# Edits to a nanobody against bacterial 6-carboxy-5,6,7,8-tetrahydropterin synthase

The starting design was a 112-residue nanobody modelled across helices, strands and loops of its target, bacterial 6-carboxy-5,6,7,8-tetrahydropterin synthase. All structures and binding outcomes described here were computed, and none came from an assay.

Target sequence: MYRLKTSATFDSAHFLAGYDGKCANIHGHCWRIEAEFSGEELEPVGQERGMLMDFSVIKKAVRSLADSFDHTFIFEEGSLRPATISALTDEGFSLTPVPFRPTAENFAKCFFDKFAAQGLPVTKVRVYETQDNCAEYEVD

Starting design: EVQLVESGGGLVQAGGSLRLSCVASGITIGNNNVAWYRQPPGNERDWVATIPADFLFYADSVKGRFTVSRDNAKNTLYLQMNSLEPEDTATYYCWDNKWLIWGQGTLVTVSS

Co-folded model of the target and the binder:
Amino acid sequence: MYRLKTSATFDSAHFLAGYDGKCANIHGHCWRIEAEFSGEELEPVGQERGMLMDFSVIKKAVRSLADSFDHTFIFEEGSLRPATISALTDEGFSLTPVPFRPTAENFAKCFFDKFAAQGLPVTKVRVYETQDNCAEYEVD
Amino acid sequence: EVQLVESGGGLVQAGGSLRLSCVASGITIGNNNVAWYRQPPGNERDWVATIPADFLFYADSVKGRFTVSRDNAKNTLYLQMNSLEPEDTATYYCWDNKWLIWGQGTLVTVSS
Repeated sequence: MYRLKTSATFDSAHFLAGYDGKCANIHGHCWRIEAEFSGEELEPVGQERGMLMDFSVIKKAVRSLADSFDHTFIFEEGSLRPATISALTDEGFSLTPVPFRPTAENFAKCFFDKFAAQGLPVTKVRVYETQDNCAEYEVD
Repeated sequence: EVQLVESGGGLVQAGGSLRLSCVASGITIGNNNVAWYRQPPGNERDWVATIPADFLFYADSVKGRFTVSRDNAKNTLYLQMNSLEPEDTATYYCWDNKWLIWGQGTLVTVSS
């Protein structure tokens, strides 16, 4: 089995609504997405012969996803009142509501599902919220 | 000049459908993190849907009834609204999170 791996980073703020601890406050991370793509057969002909797939394809996919979440405030739907959302957007801040608690685990699953939906042979996604702490989602 | 222009709003009866368009000029919406918001009469602006990197995130109140799509060849974001309810009456706005710009809005009125 052949494996390709690439990564990208994004800076985002979030908070864990209702959490009993400091993570209930708005705070930021330099998140890192690390994605692994696997397959058993190389391309037999053409410009990509001898490759599982072109690295430029997976680099673009991972960077594009990271760029979409970069420098935005990610929050769970329903965790802010409409008045708060209005005030933040009136100040010109970038917001990204999501339908899940914005944890590294949920990001890993979410990003995995996105790559799979694009038809990429993703087998693992790892999301680091710090250099030491990461969450991983994979399938066999 | 950079702008977003919404269109397709109007008066529709409950249970009906409308398709809103948001045409960008001066920028390419490409894979930008773009969103739909709405402001009911006399109320605050509220989130409808967001599409970072073509993820399709919907507010619970519209899930299953509204569909967002984009056509990059036309530099246009769409909102297909089905099974409309009077509570969907609002001015609908397109928002680009990369350029931090709003459209001017298009009014949707759903009558009972």

Residues are numbered sequentially along each chain, not by an antibody scheme. In the binder's CDR2, Phe55 lay in a largely hydrophobic patch formed by target Leu65, Phe69, Cys110, Phe111 and Lys114, while Phe57 rested on target Val98 and Pro99. Asn33 of CDR1 and Asn97 of CDR3 supplied hydrogen bonds. The framework also took part, notably through a salt bridge from binder Arg45 to target Asp90. Each mutant was compared with the baseline, meaning the best design up to that point.

1. The first mutant carried aspartate in place of Asn33, glycine in place of Phe57 and isoleucine in place of Leu100. Asn33 had hydrogen-bonded to target Ser68 and Thr96, Phe57 had covered target Val98 and Pro99, and Leu100 had met target Ser94. Computed binding went down sharply, and no reliable complex emerged. Removing the aromatic ring or charging a hydrogen-bonding position could have been responsible, but the edits were not separated.

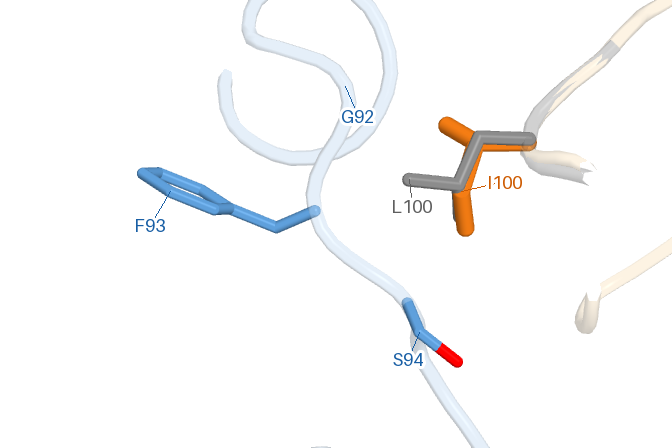
Isoleucine (orange) in place of binder Leu100 (gray), overlaid on the earlier pose beside target Gly92, Phe93 and Ser94 (blue). In every panel, a dashed line is a polar contact in that particular model; the text goes by what most predictions agree on, which may be fewer bonds.

2. CDR2 received isoleucine in place of Pro52 and leucine in place of both Phe55 and Phe57. The proline had touched target Phe69, and the two rings had occupied the hydrophobic patch and the target's Val98–Pro99 surface. The combination was predicted to be strongly deleterious. The binder could not be placed with confidence, perhaps because reshaping three nearby side chains spoiled the fit even though all remained nonpolar.

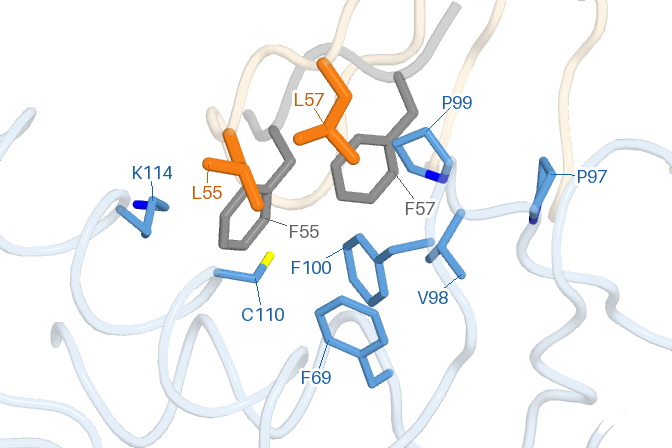
Leucines in place of binder Phe55 and Phe57, with target Phe69, Val98, Pro99, Cys110 and Lys114.

3. The sole edit was tyrosine in place of Trp95, a CDR3 residue that had grazed target Phe93. It was predicted to be neutral, and the starting design remained the baseline. The tyrosine brushed target Gly92, Phe93 and Ser94, and binder Thr50 settled against target Thr96. Neither aromatic residue appeared to contribute much direct contact.

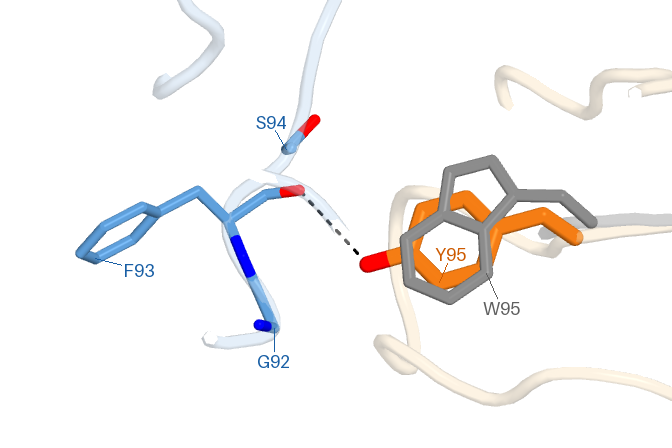
Tyrosine in place of binder Trp95, with target Gly92, Phe93 and Ser94.

4. This mutant combined tyrosine in place of Phe55, which had filled the hydrophobic patch, with glycine in place of Leu100, which had leaned on target Ser94. It was far inferior by the score and gave no dependable pose. A hydroxyl may have been costly to bury among nonpolar groups, or glycine may have loosened CDR3.

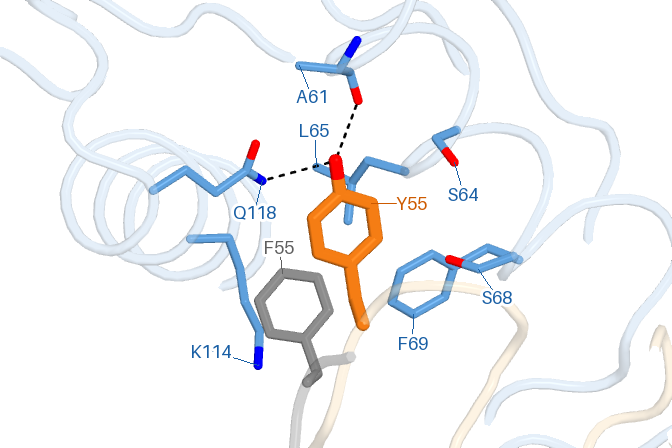
Tyrosine in place of binder Phe55, with target Leu65, Ser68, Phe69 and Lys114.

5. The edits were tyrosine in place of Thr50, leucine in place of Phe55 and proline in place of Ala59. Phe55 had sat in the hydrophobic patch, whereas Thr50 had only skimmed target Thr96 and Pro97, and Ala59 target Glu77. Computed binding went up, and the mutant became the baseline. Tyr50 and Pro59 made fuller contact with those same partners, and Leu55 lay against target Phe69, Cys110 and Lys114. Hydrogen bonds from binder Asn33 to target Thr96 and from binder Asn97 to the target's Leu95 backbone were lost. Better packing may have outweighed these losses, though no single edit could be credited.

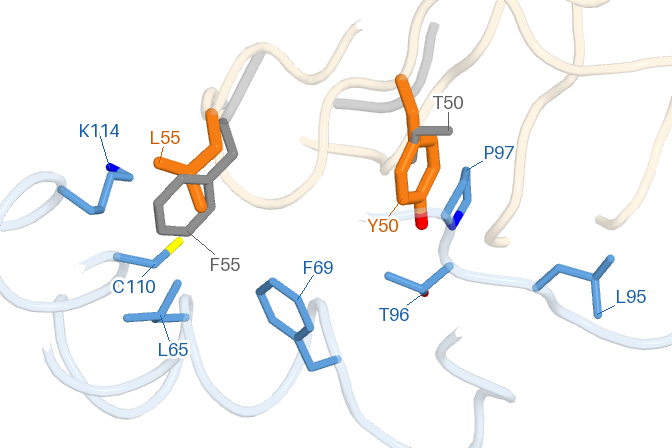
Leucine in place of binder Phe55 and tyrosine in place of Thr50, with target Phe69, Thr96, Pro97, Cys110 and Lys114.

6. Tyrosine was introduced in place of Phe57, whose ring now contacted target Phe69, Val98, Pro99, Phe100 and Cys110. Computed binding fell steeply, leaving no trustworthy pose. Since the edit added only a hydroxyl, this nonpolar pocket probably lacked either the room or a hydrogen-bond partner for it.

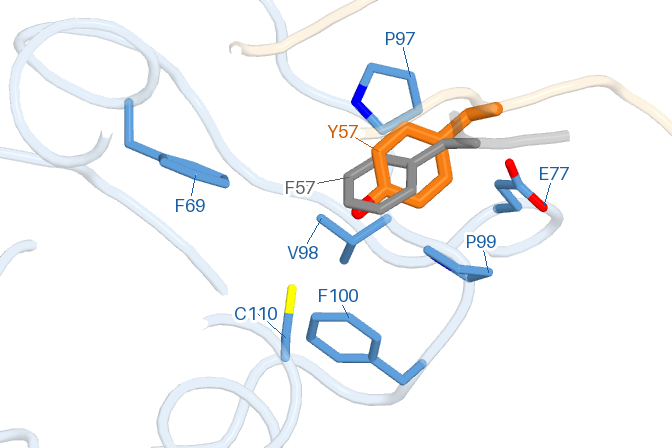
Tyrosine in place of binder Phe57, with target Phe69, Val98, Pro99, Phe100 and Cys110.

7. The next mutant had leucine in place of Phe57, alanine in place of Pro59 and phenylalanine in place of Trp99. Phe57 had occupied its pocket and Pro59 had adjoined target Glu77, while Trp99 had made no consistent contact. The set was predicted to be strongly deleterious, and the binder's placement was uncertain. Leucine may have underfilled the pocket, which would agree with mutant 2, although it was never tested alone.

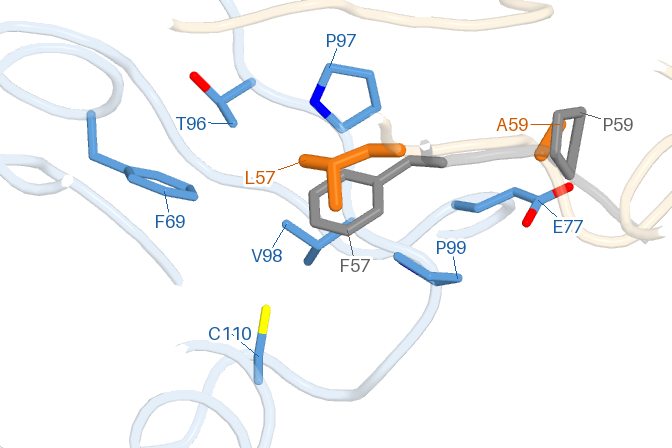
Leucine in place of binder Phe57 and alanine in place of Pro59, with target Phe69, Glu77, Val98 and Pro99.

8. Threonine in place of Tyr50 and alanine in place of Pro59 restored two starting residues, alongside glycine in place of Ala53. Tyr50 had covered target Thr96 and Pro97, and Pro59 had met target Glu77. Ala53 had touched target Leu65 and hydrogen-bonded through its backbone to target Ser68 and Lys114. Computed binding was essentially unchanged, so the baseline was kept. Thr50 held the tyrosine's partners, Gly53 and Ala59 made only faint contacts, and the hydrogen bonds lost in mutant 5 returned, possibly in compensation. Tyr50 and Pro59 thus seemed dispensable in this Leu55 background.

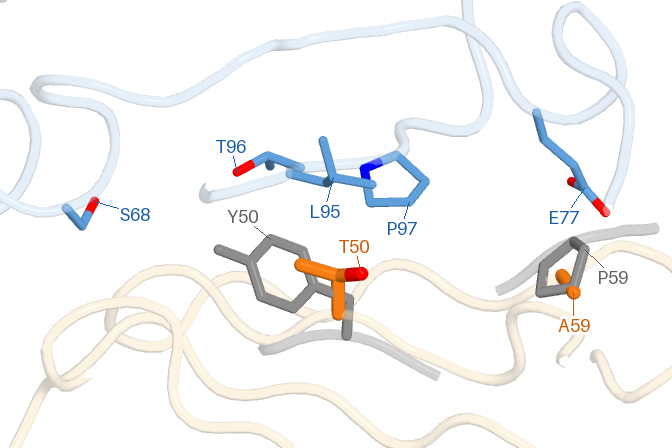
Threonine in place of binder Tyr50 and alanine in place of Pro59, with target Glu77, Thr96 and Pro97.

9. Tyrosine in place of Phe57 was paired with valine in place of Pro59, altering the pocket residue and a contact with target Glu77. By the score, the mutant was far inferior. No credible complex was obtained. The tyrosine alone had caused a large drop in mutant 6, so little could be inferred about the valine.

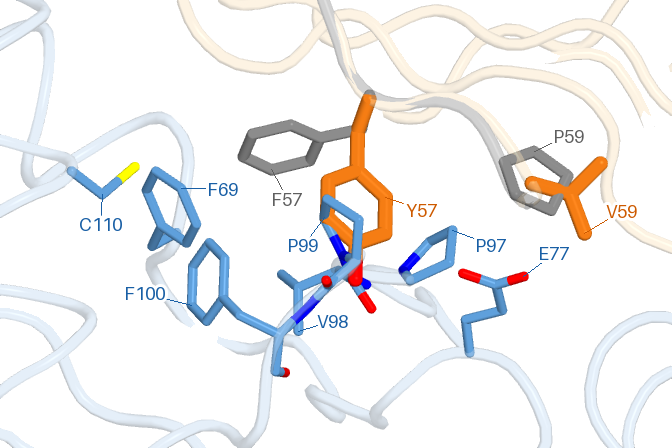
Tyrosine in place of binder Phe57 and valine in place of Pro59, overlaid on the earlier pose with target Phe69, Glu77, Val98 and Phe100.

10. CDR1 received tyrosine in place of Asn33, which had nestled against target Ser68 and hydrogen-bonded to its backbone and side chain. Computed binding went down by a wide margin, and the pose was unresolved. A bulky ring probably could not reproduce the short-range polar contacts of the small amide.

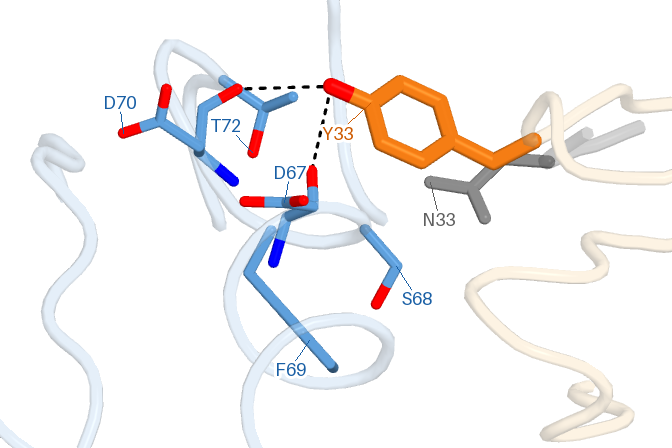
Tyrosine in place of binder Asn33, with target Asp67, Ser68, Phe69, Asp70 and Thr72.

11. This mutant carried tryptophan in place of Asn33, the partner of target Ser68, and leucine in place of Tyr50, which had lain over target Thr96 and Pro97. The pair was predicted to be deleterious. The binder adopted a different pose, with Trp33 against target Phe75, Ile85 and Pro97, and Leu50 against target Pro97 and Val98. These hydrophobic contacts apparently did not make up for leaving the original arrangement.

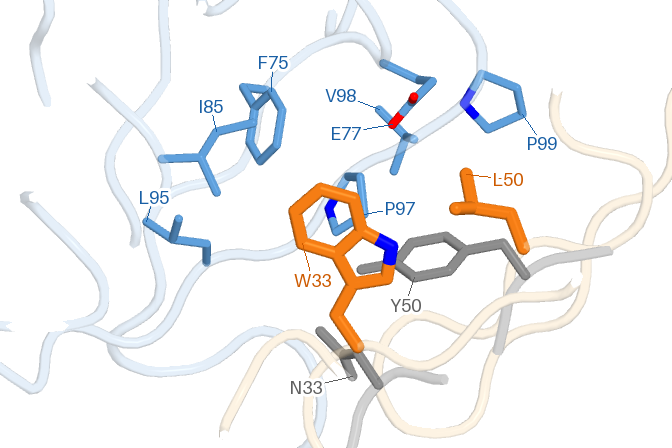
Tryptophan in place of binder Asn33 and leucine in place of Tyr50, with the old binder overlaid on the new pose near target Phe75, Ile85, Pro97 and Val98.

12. CDR3 received glutamine in place of Asn97 and histidine in place of Leu100. Both old residues had contacted target Ser94, the asparagine through a hydrogen bond. The mutant was superior by the score and became the baseline. Gln97 rested against target Ser94, His100 lightly touched target Gly92 and Ser94, and binder Ala53 lost its backbone hydrogen bond to target Ser68. Polar side chains may suit this edge of the site, but the contacts did not explain the gain.

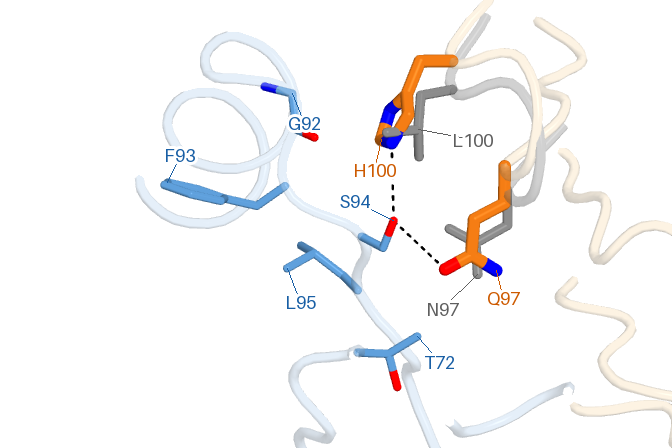
Glutamine in place of binder Asn97 and histidine in place of Leu100, with target Gly92, Phe93, Ser94 and Leu95.

13. The edits were glutamate in place of Tyr50, lysine in place of Pro52 and valine in place of Leu55. Tyr50 had covered target Thr96 and Pro97, now with a hydrogen bond to the threonine. Pro52 had met target Phe69, and Leu55 target Phe69, Cys110 and Lys114. Computed binding dropped greatly, with no reliable placement. Two charges beside largely nonpolar surfaces, together with a shorter side chain in the patch, plausibly disrupted CDR2 packing.

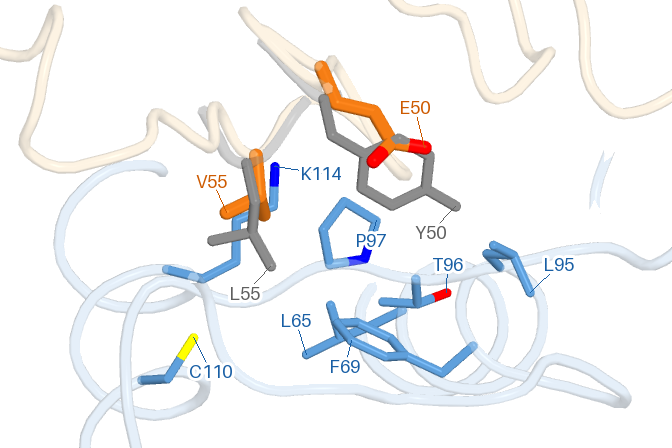
Valine in place of binder Leu55 and glutamate in place of Tyr50, overlaid on the earlier pose with target Phe69, Thr96, Pro97, Cys110 and Lys114.

14. Tyrosine in place of Trp95 was tested again, in a baseline where the tryptophan had no persistent target contact. The edit was predicted to be beneficial and was carried forward. Tyr95 only grazed target Phe93, but binder Gln97 gained a hydrogen bond to the target's Leu95 backbone, while binder Trp102 lost contact with target Thr89. The smaller ring may have let CDR3 settle differently. Its neutrality in mutant 3 suggested that the benefit depended on edits acquired since.

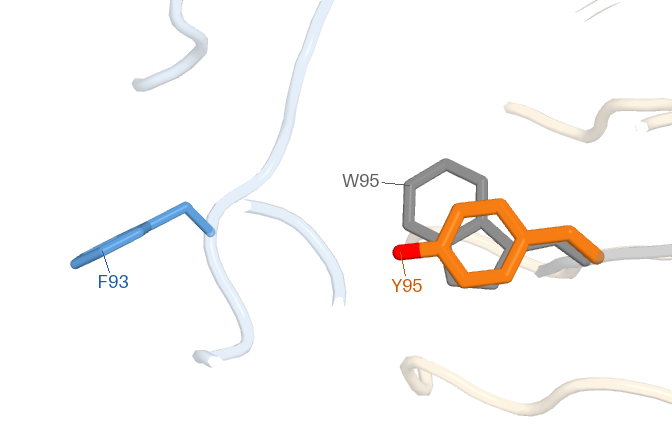
Tyrosine in place of binder Trp95, with target Phe93.

15. This mutant had asparagine in place of Tyr50, glutamate in place of Ala53 and lysine in place of Tyr95. Tyr50 had engaged target Thr96 and Pro97, Ala53 had skimmed target Ser64 and Ser68, and Tyr95 had brushed target Phe93. The combination was predicted to be strongly deleterious and yielded no dependable pose. Reduced packing or poorly accommodated charges could have contributed.

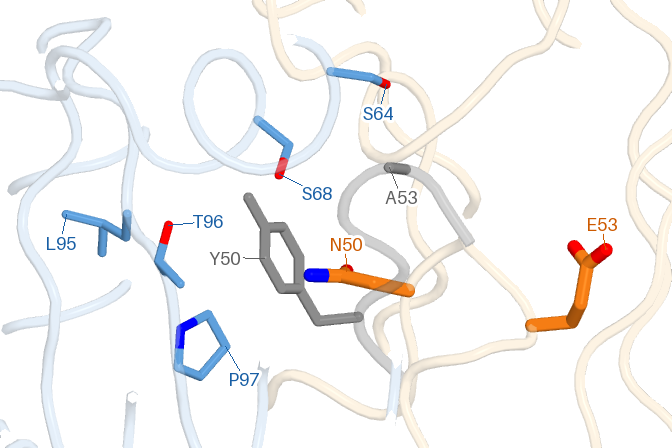
Asparagine in place of binder Tyr50 and glutamate in place of Ala53, overlaid on the earlier pose with target Ser64, Ser68, Thr96 and Pro97.

The best design overall was mutant 14, which was far superior to the start by the score and had a confidently predicted interface. It retained the edits that introduced Tyr50, Leu55, Pro59, Tyr95, Gln97 and His100.

Final design: EVQLVESGGGLVQAGGSLRLSCVASGITIGNNNVAWYRQPPGNERDWVAYIPADLLFYPDSVKGRFTVSRDNAKNTLYLQMNSLEPEDTATYYCYDQKWHIWGQGTLVTVSS

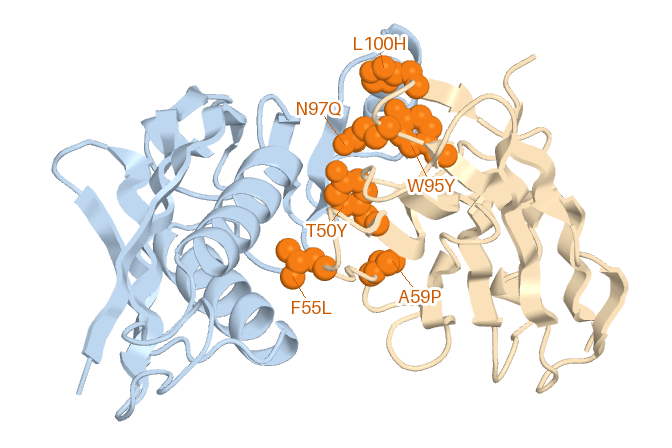
The final complex, with the target pale blue, the binder pale orange and side chains that differ from the start as orange spheres.

The predictions favored a binder built around a hydrophobic CDR2, with Phe57 in the pocket of target Phe69, Val98, Pro99, Phe100 and Cys110, and binder Leu55 and Pro52 also gathered around target Phe69. Binder Tyr50 and Pro59 extended the packing, although threonine and alanine were tolerated there. Around this core, the favored design used amides to reach the target backbone: a compact Asn33 for target Ser68 and Gln97 for target Leu95, accompanied in CDR3 by Tyr95 and His100. Binder Glu44 through Trp47 and Asp60 also carried contacts but were never varied. The predictions argued most directly against tyrosine at binder position 57 and large rings at position 33. On the weaker evidence of combined edits, they also disfavored smaller residues at 57, tyrosine or valine at 55, and new charges at 33, 50, 52, 53 or 95.